Interviewer: What is the target?

Designer: An archaeal phosphotyrosine protein phosphatase, possibly just one domain of it. Our binder is a nanobody. The structures and binding effects we discuss are all computed, not measured.

Interviewer: The target sequence is: MNLLFICNYGQNRSRTGAEVFAGQGYQTRYAGIYNSNRPVTGELLAWTDKIFVFEQEQVNYIQTHWPDPEKRIFNLDISSRYCYGNPALGRLIREKAGAWL

The starting nanobody is: QVQLVESGGGLVQAGGSLRLSCAASGFTFSDNVMHWYRQAPGKEREWVAAIDNNGNSTHYADSVKGRFTISRDNAKNTVYLQMNSLKPEDTAVYYCNVFLPQPDYSVTRYWGQGTQVTVSA

Computed backbone of the complex, before any changes:
């Protein structure tokens, strides 16, 4: 099962999501809607079975650029307040995304 | 090629101290969170500590909080674990660990070979 995690900058929440589920029978990737080095692309979305985002802005971005919604977008509703590497972020992502796996 | 090489393990009496080092190469060390894990005989590998890319944020498992200190030297591409007030239950192989982003948008976990820490009663 191919999981894609998308946040704004592709540096914290989405990277943590990809790390949390990596190597557990999932293939994981991450991207940012404002990250020129790891942008969201049609090819990346086509690869994905389940799309996880962290707030409504990312849902809106994806639906605007790819309006054919064959894939469900799961909004985890997790704010950007956590520092990268904070274990609380990883535990929260595992709990909320795990509910849909 | 990514390499993580742990050192500084050994035999120490309870209440003693050890300082572990992990020398890293083959990636941009200062862009990545570094972790320590440990594995006691017959148990699953457990997370011990993490330090962010700049050393500004550190996190610890409850079992080591107040006794262990993680630090890093980005100029030497090295992460450290200062272990004080050691207990027999700290006996384990200690591993450093990093997740690295890949060009295909994935992440890959890398482990070092581990260094043995043995705490005698």
């Amino acid at each position: 099962m191919n999981l894609l995690f998308i946040c704004n900058y592709g540096q914290n929440r989405s990277r943590t999501g990809a790390e949390v589920f990596a190597g557990q029978g999932y293939q994981t990737r991450y991207a940012g809607i404002y990250n020129s080095n790891r942008p969201v692309t049609g090819e990346l979305l086509a690869w994905t079975d389940k799309i996880f985002v962290f707030e409504q802005e990312q849902v809106n971005y994806i639906q605007t650029h790819w309006p054919d919604p064959e894939k469900r977008i799961f909004n985890l509703d997790i704010s950007s307040r956590y520092c990268y590497g904070n274990p609380a972020l990883g535990r929260l992502i595992r709990e909320k995304a795990g509910a849909w796996l | 090629q990514v390499q993580l090489v742990e050192s500084g393990g050994g035999l120490v009496q309870a209440g003693g101290s050890l300082r572990l080092s992990c020398a890293a190469s083959g990636f941009t060390f200062s862009d990545n969170v570094m972790h320590w894990y440990r594995q006691a005989p017959g148990k699953e590998r457990e997370w011990v500590a993490a330090i962010d890319n700049n050393g500004n944020s550190t996190h610890y498992a409850d079992s080591v909080k107040g006794r262990f200190t993680i630090s890093r030297d980005n100029a030497k591409n090295t992460v450290y674990l200062q272990m004080n007030s050691l207990k027999p239950e700290d006996t384990a192989v200690y591993y450093c660990n990093v997740f690295l982003p890949q060009p295909d948008y994935s992440v890959t976990r890398y482990w070092g070979q581990g260094t043995q820490v043995t705490v005698s009663a």

Where is the site?

Designer: Numbering each chain sequentially, without an antibody scheme, the nanobody's CDR3 lies across the target's R15, A18 and E19 on a helix, R29 to A31 on a strand, and nearby R38, P39 and L44. CDR1 also reaches R15 and, with CDR2 and the framework, meets the target's Y84 to P87.

Interviewer: Does the mutant with V33L and L100V enhance binding?

Designer: Yes, it is predicted to enhance binding greatly. In CDR1, leucine packs against the target's Y84 and G85 as valine does, and the binder's H59 now reaches G85 too. Position 100, in CDR3, has no lasting target contact either way. Leucine may fill its space better, but I cannot separate the two mutations. Both are carried forward.

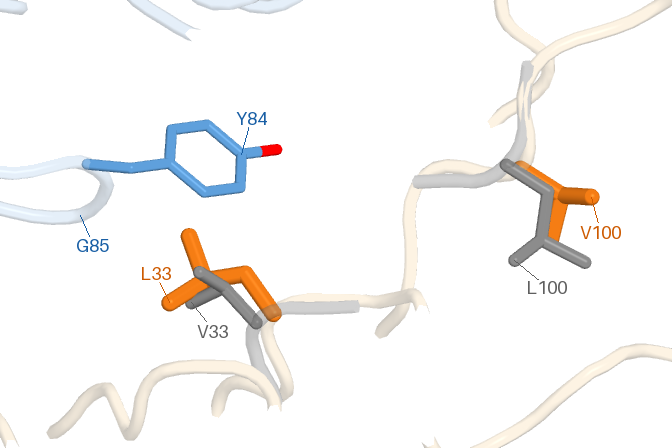
V33L and L100V with target Y84 and G85, showing old side chains in gray, new ones in orange and target residues in blue. Each close-up shows one of several predicted models, with close polar atoms joined by dashes; the discussion ignores those that don't recur across predictions.

Interviewer: Tell me if S57F with S106I compromises binding.

Designer: Yes, predicted binding is severely compromised. S57 in CDR2 only grazes the target's C83, and S106 in CDR3 brushes T28, R29 and R38. The mutant cannot be placed reliably on the target. Bulky hydrophobic groups may not fit these margins, though either mutation could be responsible.

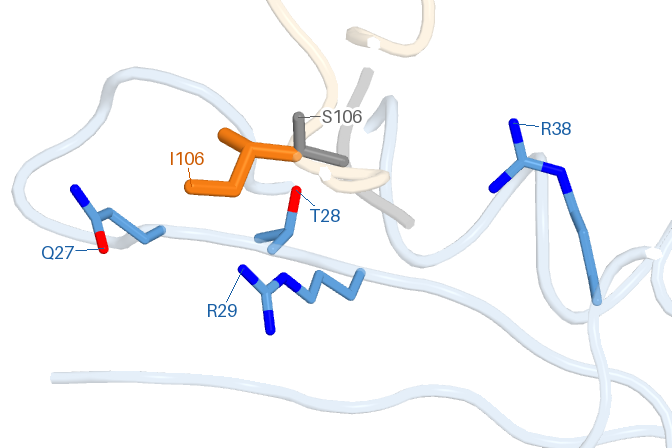
S106I with target Q27, T28, R29 and R38.

Interviewer: What does Y105E do to affinity?

Designer: It lowers predicted affinity sharply. This CDR3 tyrosine rests against the target's R29, A31, R38, P39 and L44, and hydrogen-bonds with Y30, R38 and P39. With glutamate, no dependable binding arrangement emerges. A negative charge might seem suited to the arginines, but apparently cannot replace the ring.

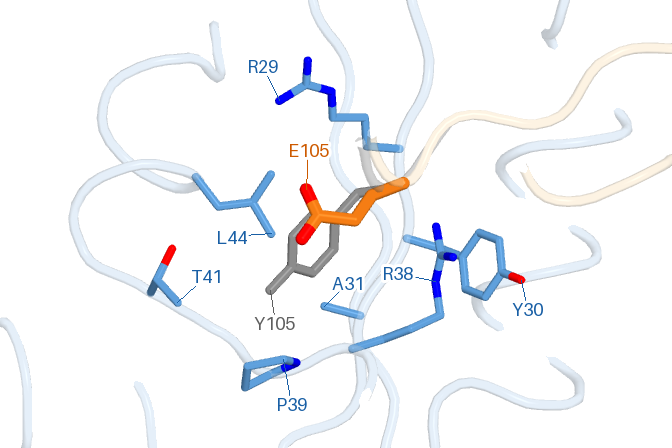
Y105E with target R29, A31, R38, P39 and L44.

Interviewer: Describe how Y105D binds compared with the best design so far.

Designer: It is expected to bind far more weakly. Again the complex is too uncertain to read new contacts from. Aspartate is shorter still, and probably ill suited to the nonpolar surface that the target's A31, P39 and L44 offer tyrosine.

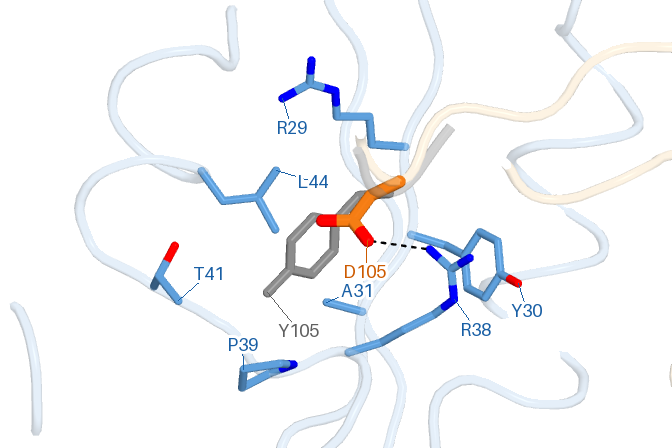
Y105D with target R29, A31, R38, P39 and L44.

Interviewer: How do you evaluate D31T together with D104L?

Designer: That mutant probably underperforms the best design so far. Position 31 in CDR1 skims the target's R15 before and after, and position 104 in CDR3 keeps its backbone hydrogen bond to R29. However, the binder's P101 and V107 lose contact with the target's Y30. Each mutation removes a negative charge near an arginine, so either could contribute.

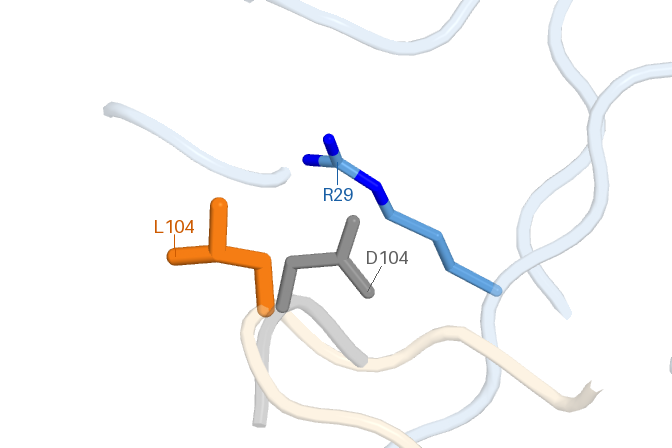
D104L with target R29.

Interviewer: Does combining D104I and Y105L enhance binding?

Designer: No, it greatly reduces predicted binding. Both positions keep their backbone hydrogen bonds, and leucine still meets the target's R29, R38 and L44. But it misses A31 and P39, including tyrosine's hydrogen bond to the P39 backbone. The binder's P101 also loses target Y30, and Q102 loses its bond to R38.

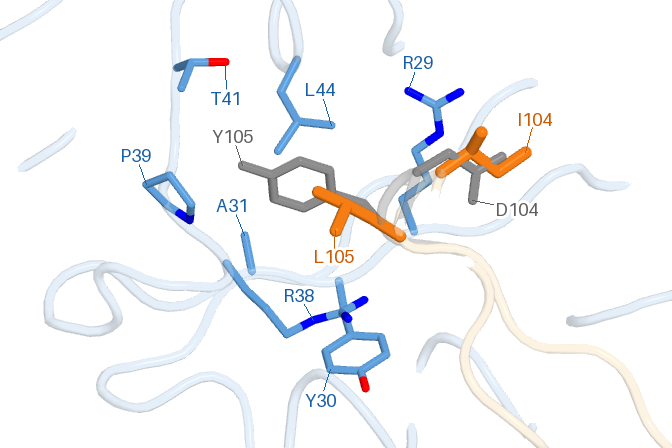
Y105L and D104I with target R29, Y30, A31, R38, P39 and L44.

Interviewer: Is binding compromised by Y105L alone?

Designer: Yes, badly, in the prediction. The same contacts with the target's A31 and P39 disappear, as does the bond from the binder's Q102 to R38. D104 gains a salt bridge with target R29, which does not compensate. So this mutation is damaging even without D104I, suggesting that hydrophobicity cannot substitute for tyrosine's reach and hydroxyl.

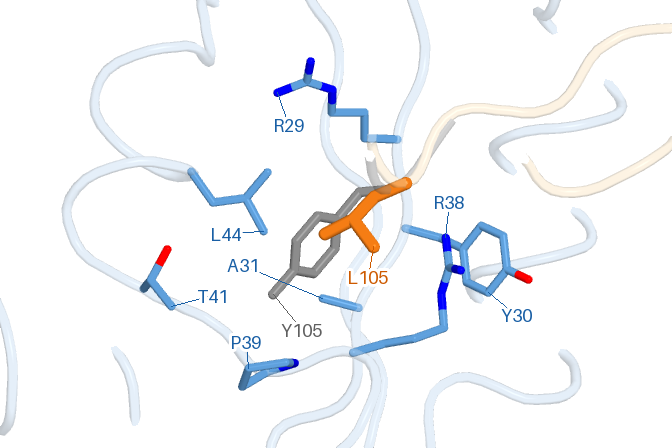
Y105L with target R29, A31, R38, P39 and L44.

Interviewer: What does L33E do to affinity?

Designer: Nothing meaningful; computed affinity holds steady. Glutamate still lies against the target's Y84 and swaps packing on G85 for a hydrogen bond to its backbone. That may offset having a like charge near the target's E19 and losing the contact between the binder's H59 and G85. We keep leucine.

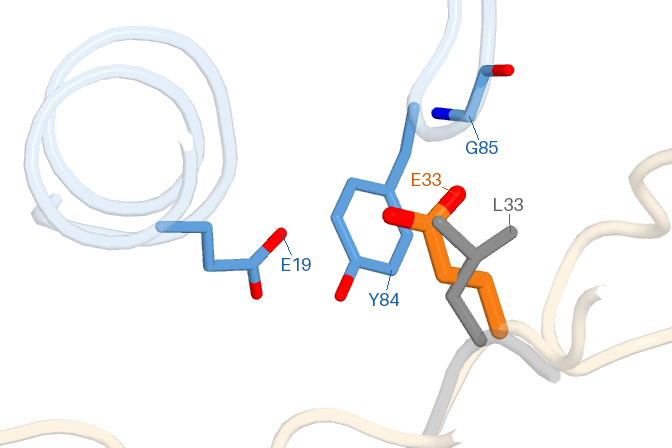
L33E with target E19, Y84 and G85.

Interviewer: How does D104S bind compared with the best design so far?

Designer: More weakly, according to the prediction. The backbone hydrogen bond to the target's R29 survives, so the contacts do not explain the drop. My inference is that aspartate's charge is useful beside that arginine, even without a steady salt bridge.

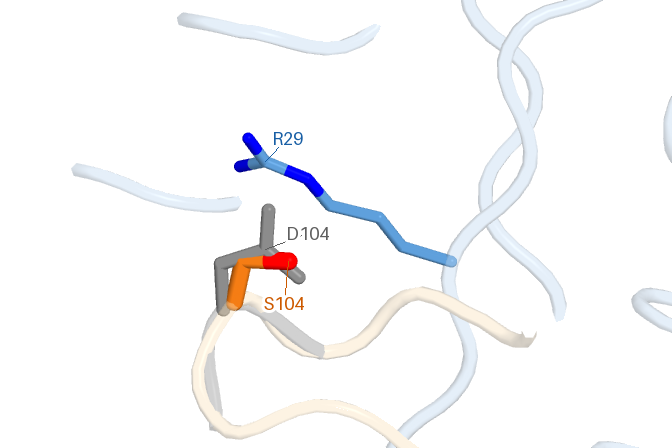
D104S with target R29.

Interviewer: Evaluate L33N for me.

Designer: It probably underperforms the best design so far. Asparagine keeps the target's Y84 but loses G85, as does the binder's H59. Leucine and glutamate each engage both Y84 and G85, so spanning the pair may matter more than being hydrophobic.

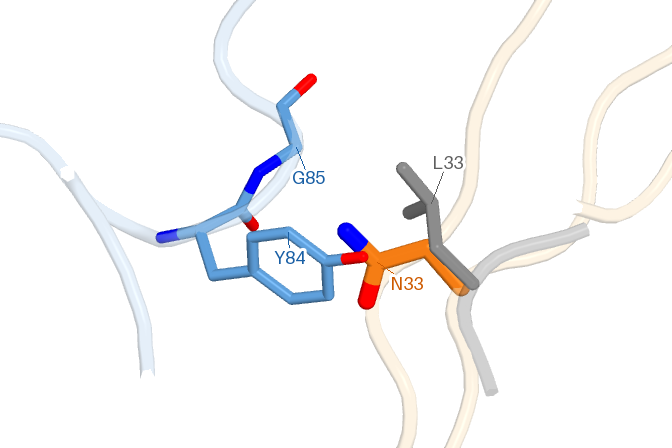
L33N with target Y84 and G85.

Interviewer: Does Y105G enhance binding?

Designer: No, it is predicted to reduce binding drastically. Glycine removes the whole side chain that spans the target's R29, A31, R38, P39 and L44, and no credible complex emerges. It could in principle still make the backbone bonds, but those probably need the ring to hold the loop in place.

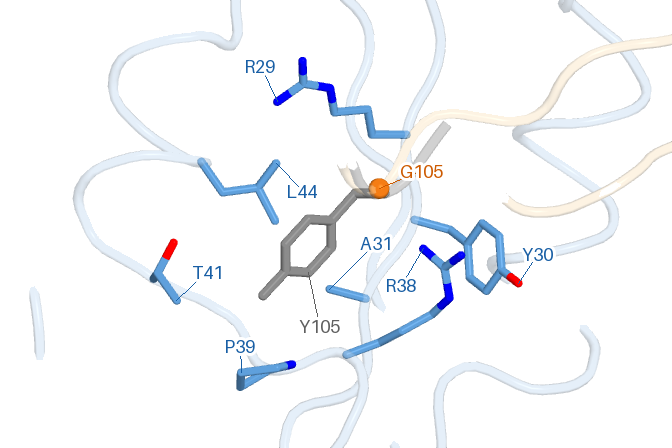
Y105G with target R29, A31, R38, P39 and L44.

Interviewer: Tell me if A50T compromises binding.

Designer: It doesn't; it strengthens predicted binding. Alanine at this CDR2 position makes no persistent target contact, while threonine just reaches the target's G85. It may fill a small gap, though so light a touch is only a partial explanation. A50T joins the best design so far.

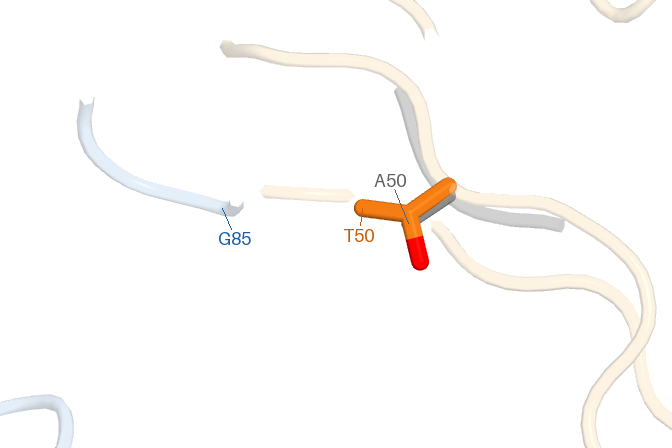
A50T with target G85.

Interviewer: What does F99V do to affinity?

Designer: It lowers the computed affinity a great deal. Valine at this CDR3 position still touches the target's E19, but the backbone hydrogen bond to R15 is gone. A small, branched side chain may cover the helix less well or support the loop differently.

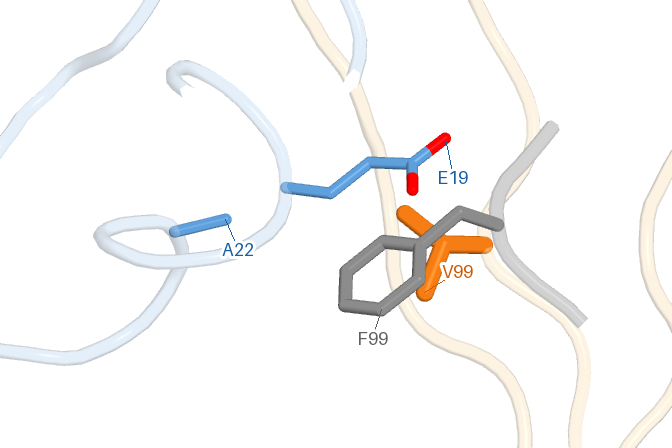
F99V with target E19 and A22.

Interviewer: Describe how N53P binds compared with the best design so far.

Designer: It is predicted to bind more tightly, and we carry it forward. Asparagine in CDR2 hardly meets the target's Y84, whereas proline settles against it. Proline rings often pair well with aromatic ones, and may stiffen a loop. The binder's F99 loses its backbone bond to R15 here too, so that loss alone probably does not explain F99V.

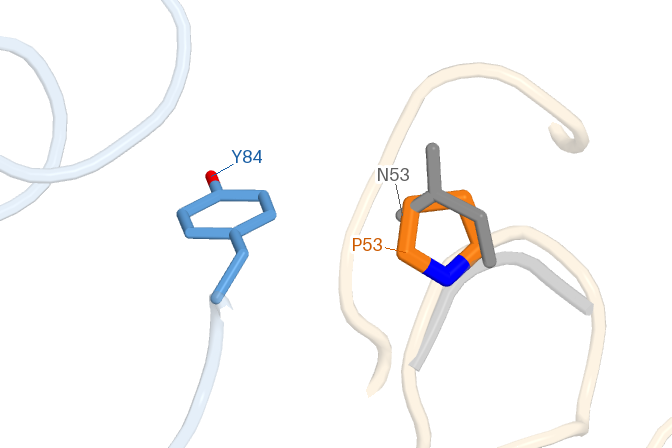
N53P with target Y84.

Interviewer: How do you evaluate F99Y with D104Q?

Designer: It probably underperforms the best design so far. Tyrosine sits against the target's E19 as phenylalanine does, and glutamine retains the backbone bond to R29, so the contacts reveal no cause. Losing the charge at 104 would fit the D104S result, but the added hydroxyl at 99 could also matter.

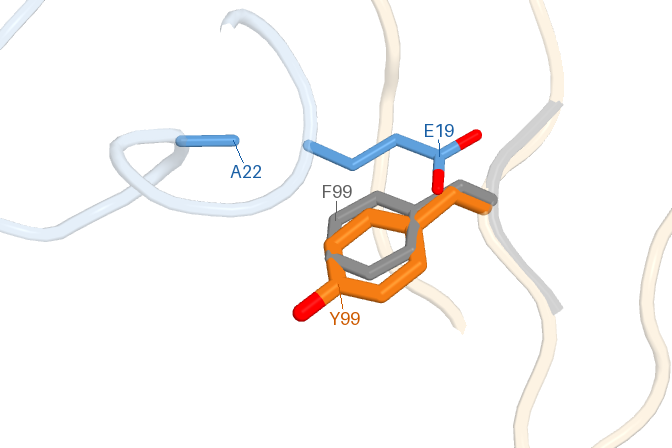
F99Y with target E19 and A22.

Interviewer: Does T50H enhance binding?

Designer: No, predicted binding is essentially unaltered. Where threonine only grazes the target's G85, histidine hydrogen-bonds to its backbone and leans on P87. Meanwhile the binder's W47 loses P87 and H59 loses N86, so the gains and losses seem to cancel. Threonine stays.

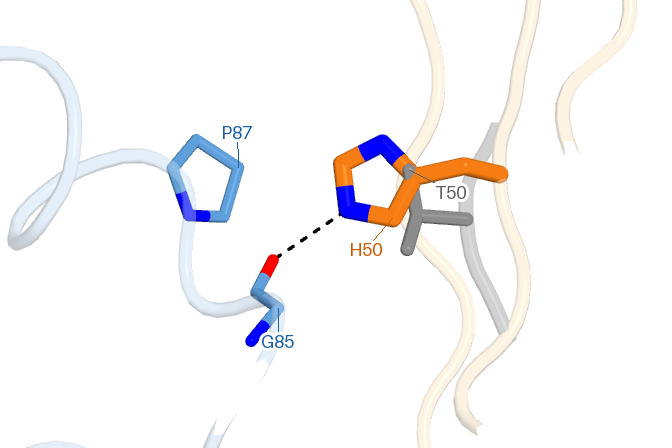
T50H with target G85 and P87.

Interviewer: Which design is best overall?

Designer: The one carrying V33L, A50T, N53P and L100V. It is predicted to bind far better than the start, with a confidently modelled interface.

Its sequence is: QVQLVESGGGLVQAGGSLRLSCAASGFTFSDNLMHWYRQAPGKEREWVATIDPNGNSTHYADSVKGRFTISRDNAKNTVYLQMNSLKPEDTAVYYCNVFVPQPDYSVTRYWGQGTQVTVSA

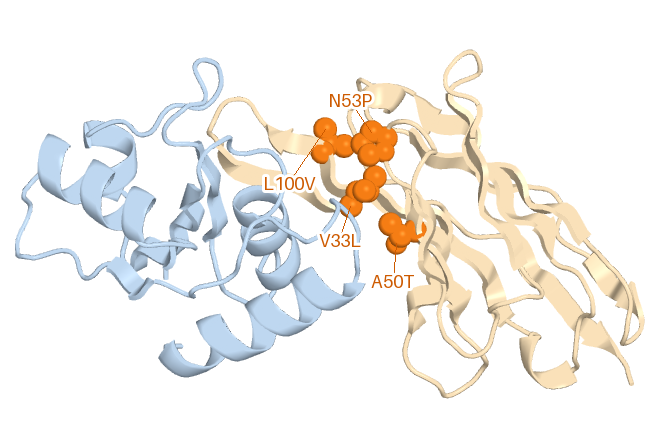
The whole final complex, with the target pale blue, the binder pale orange and side chains that differ from the start as orange spheres.

Interviewer: So what does this target want from a binder?

Designer: The predictions favor a CDR3 anchored by tyrosine at 105, lying between the target's R29 and R38, reaching A31, P39 and L44, and hydrogen-bonding to the backbones of Y30 and P39. They also favor aspartate at 104 near R29 and phenylalanine at 99 against E19. The binder's P101 and V107 add packing around the target's Y30, though neither is tested by mutation.

At the target's Y84 to P87, they favor a side chain at 33 that engages both Y84 and G85, such as leucine or glutamate, with threonine or histidine at 50 and proline at 53. Valine at 100 comes along with leucine at 33, so its own contribution is unknown.

They argue against acidic residues, leucine or glycine at 105, valine at 99, asparagine at 33, removing the charge at 104, and adding bulky hydrophobic groups at 57 and 106 together.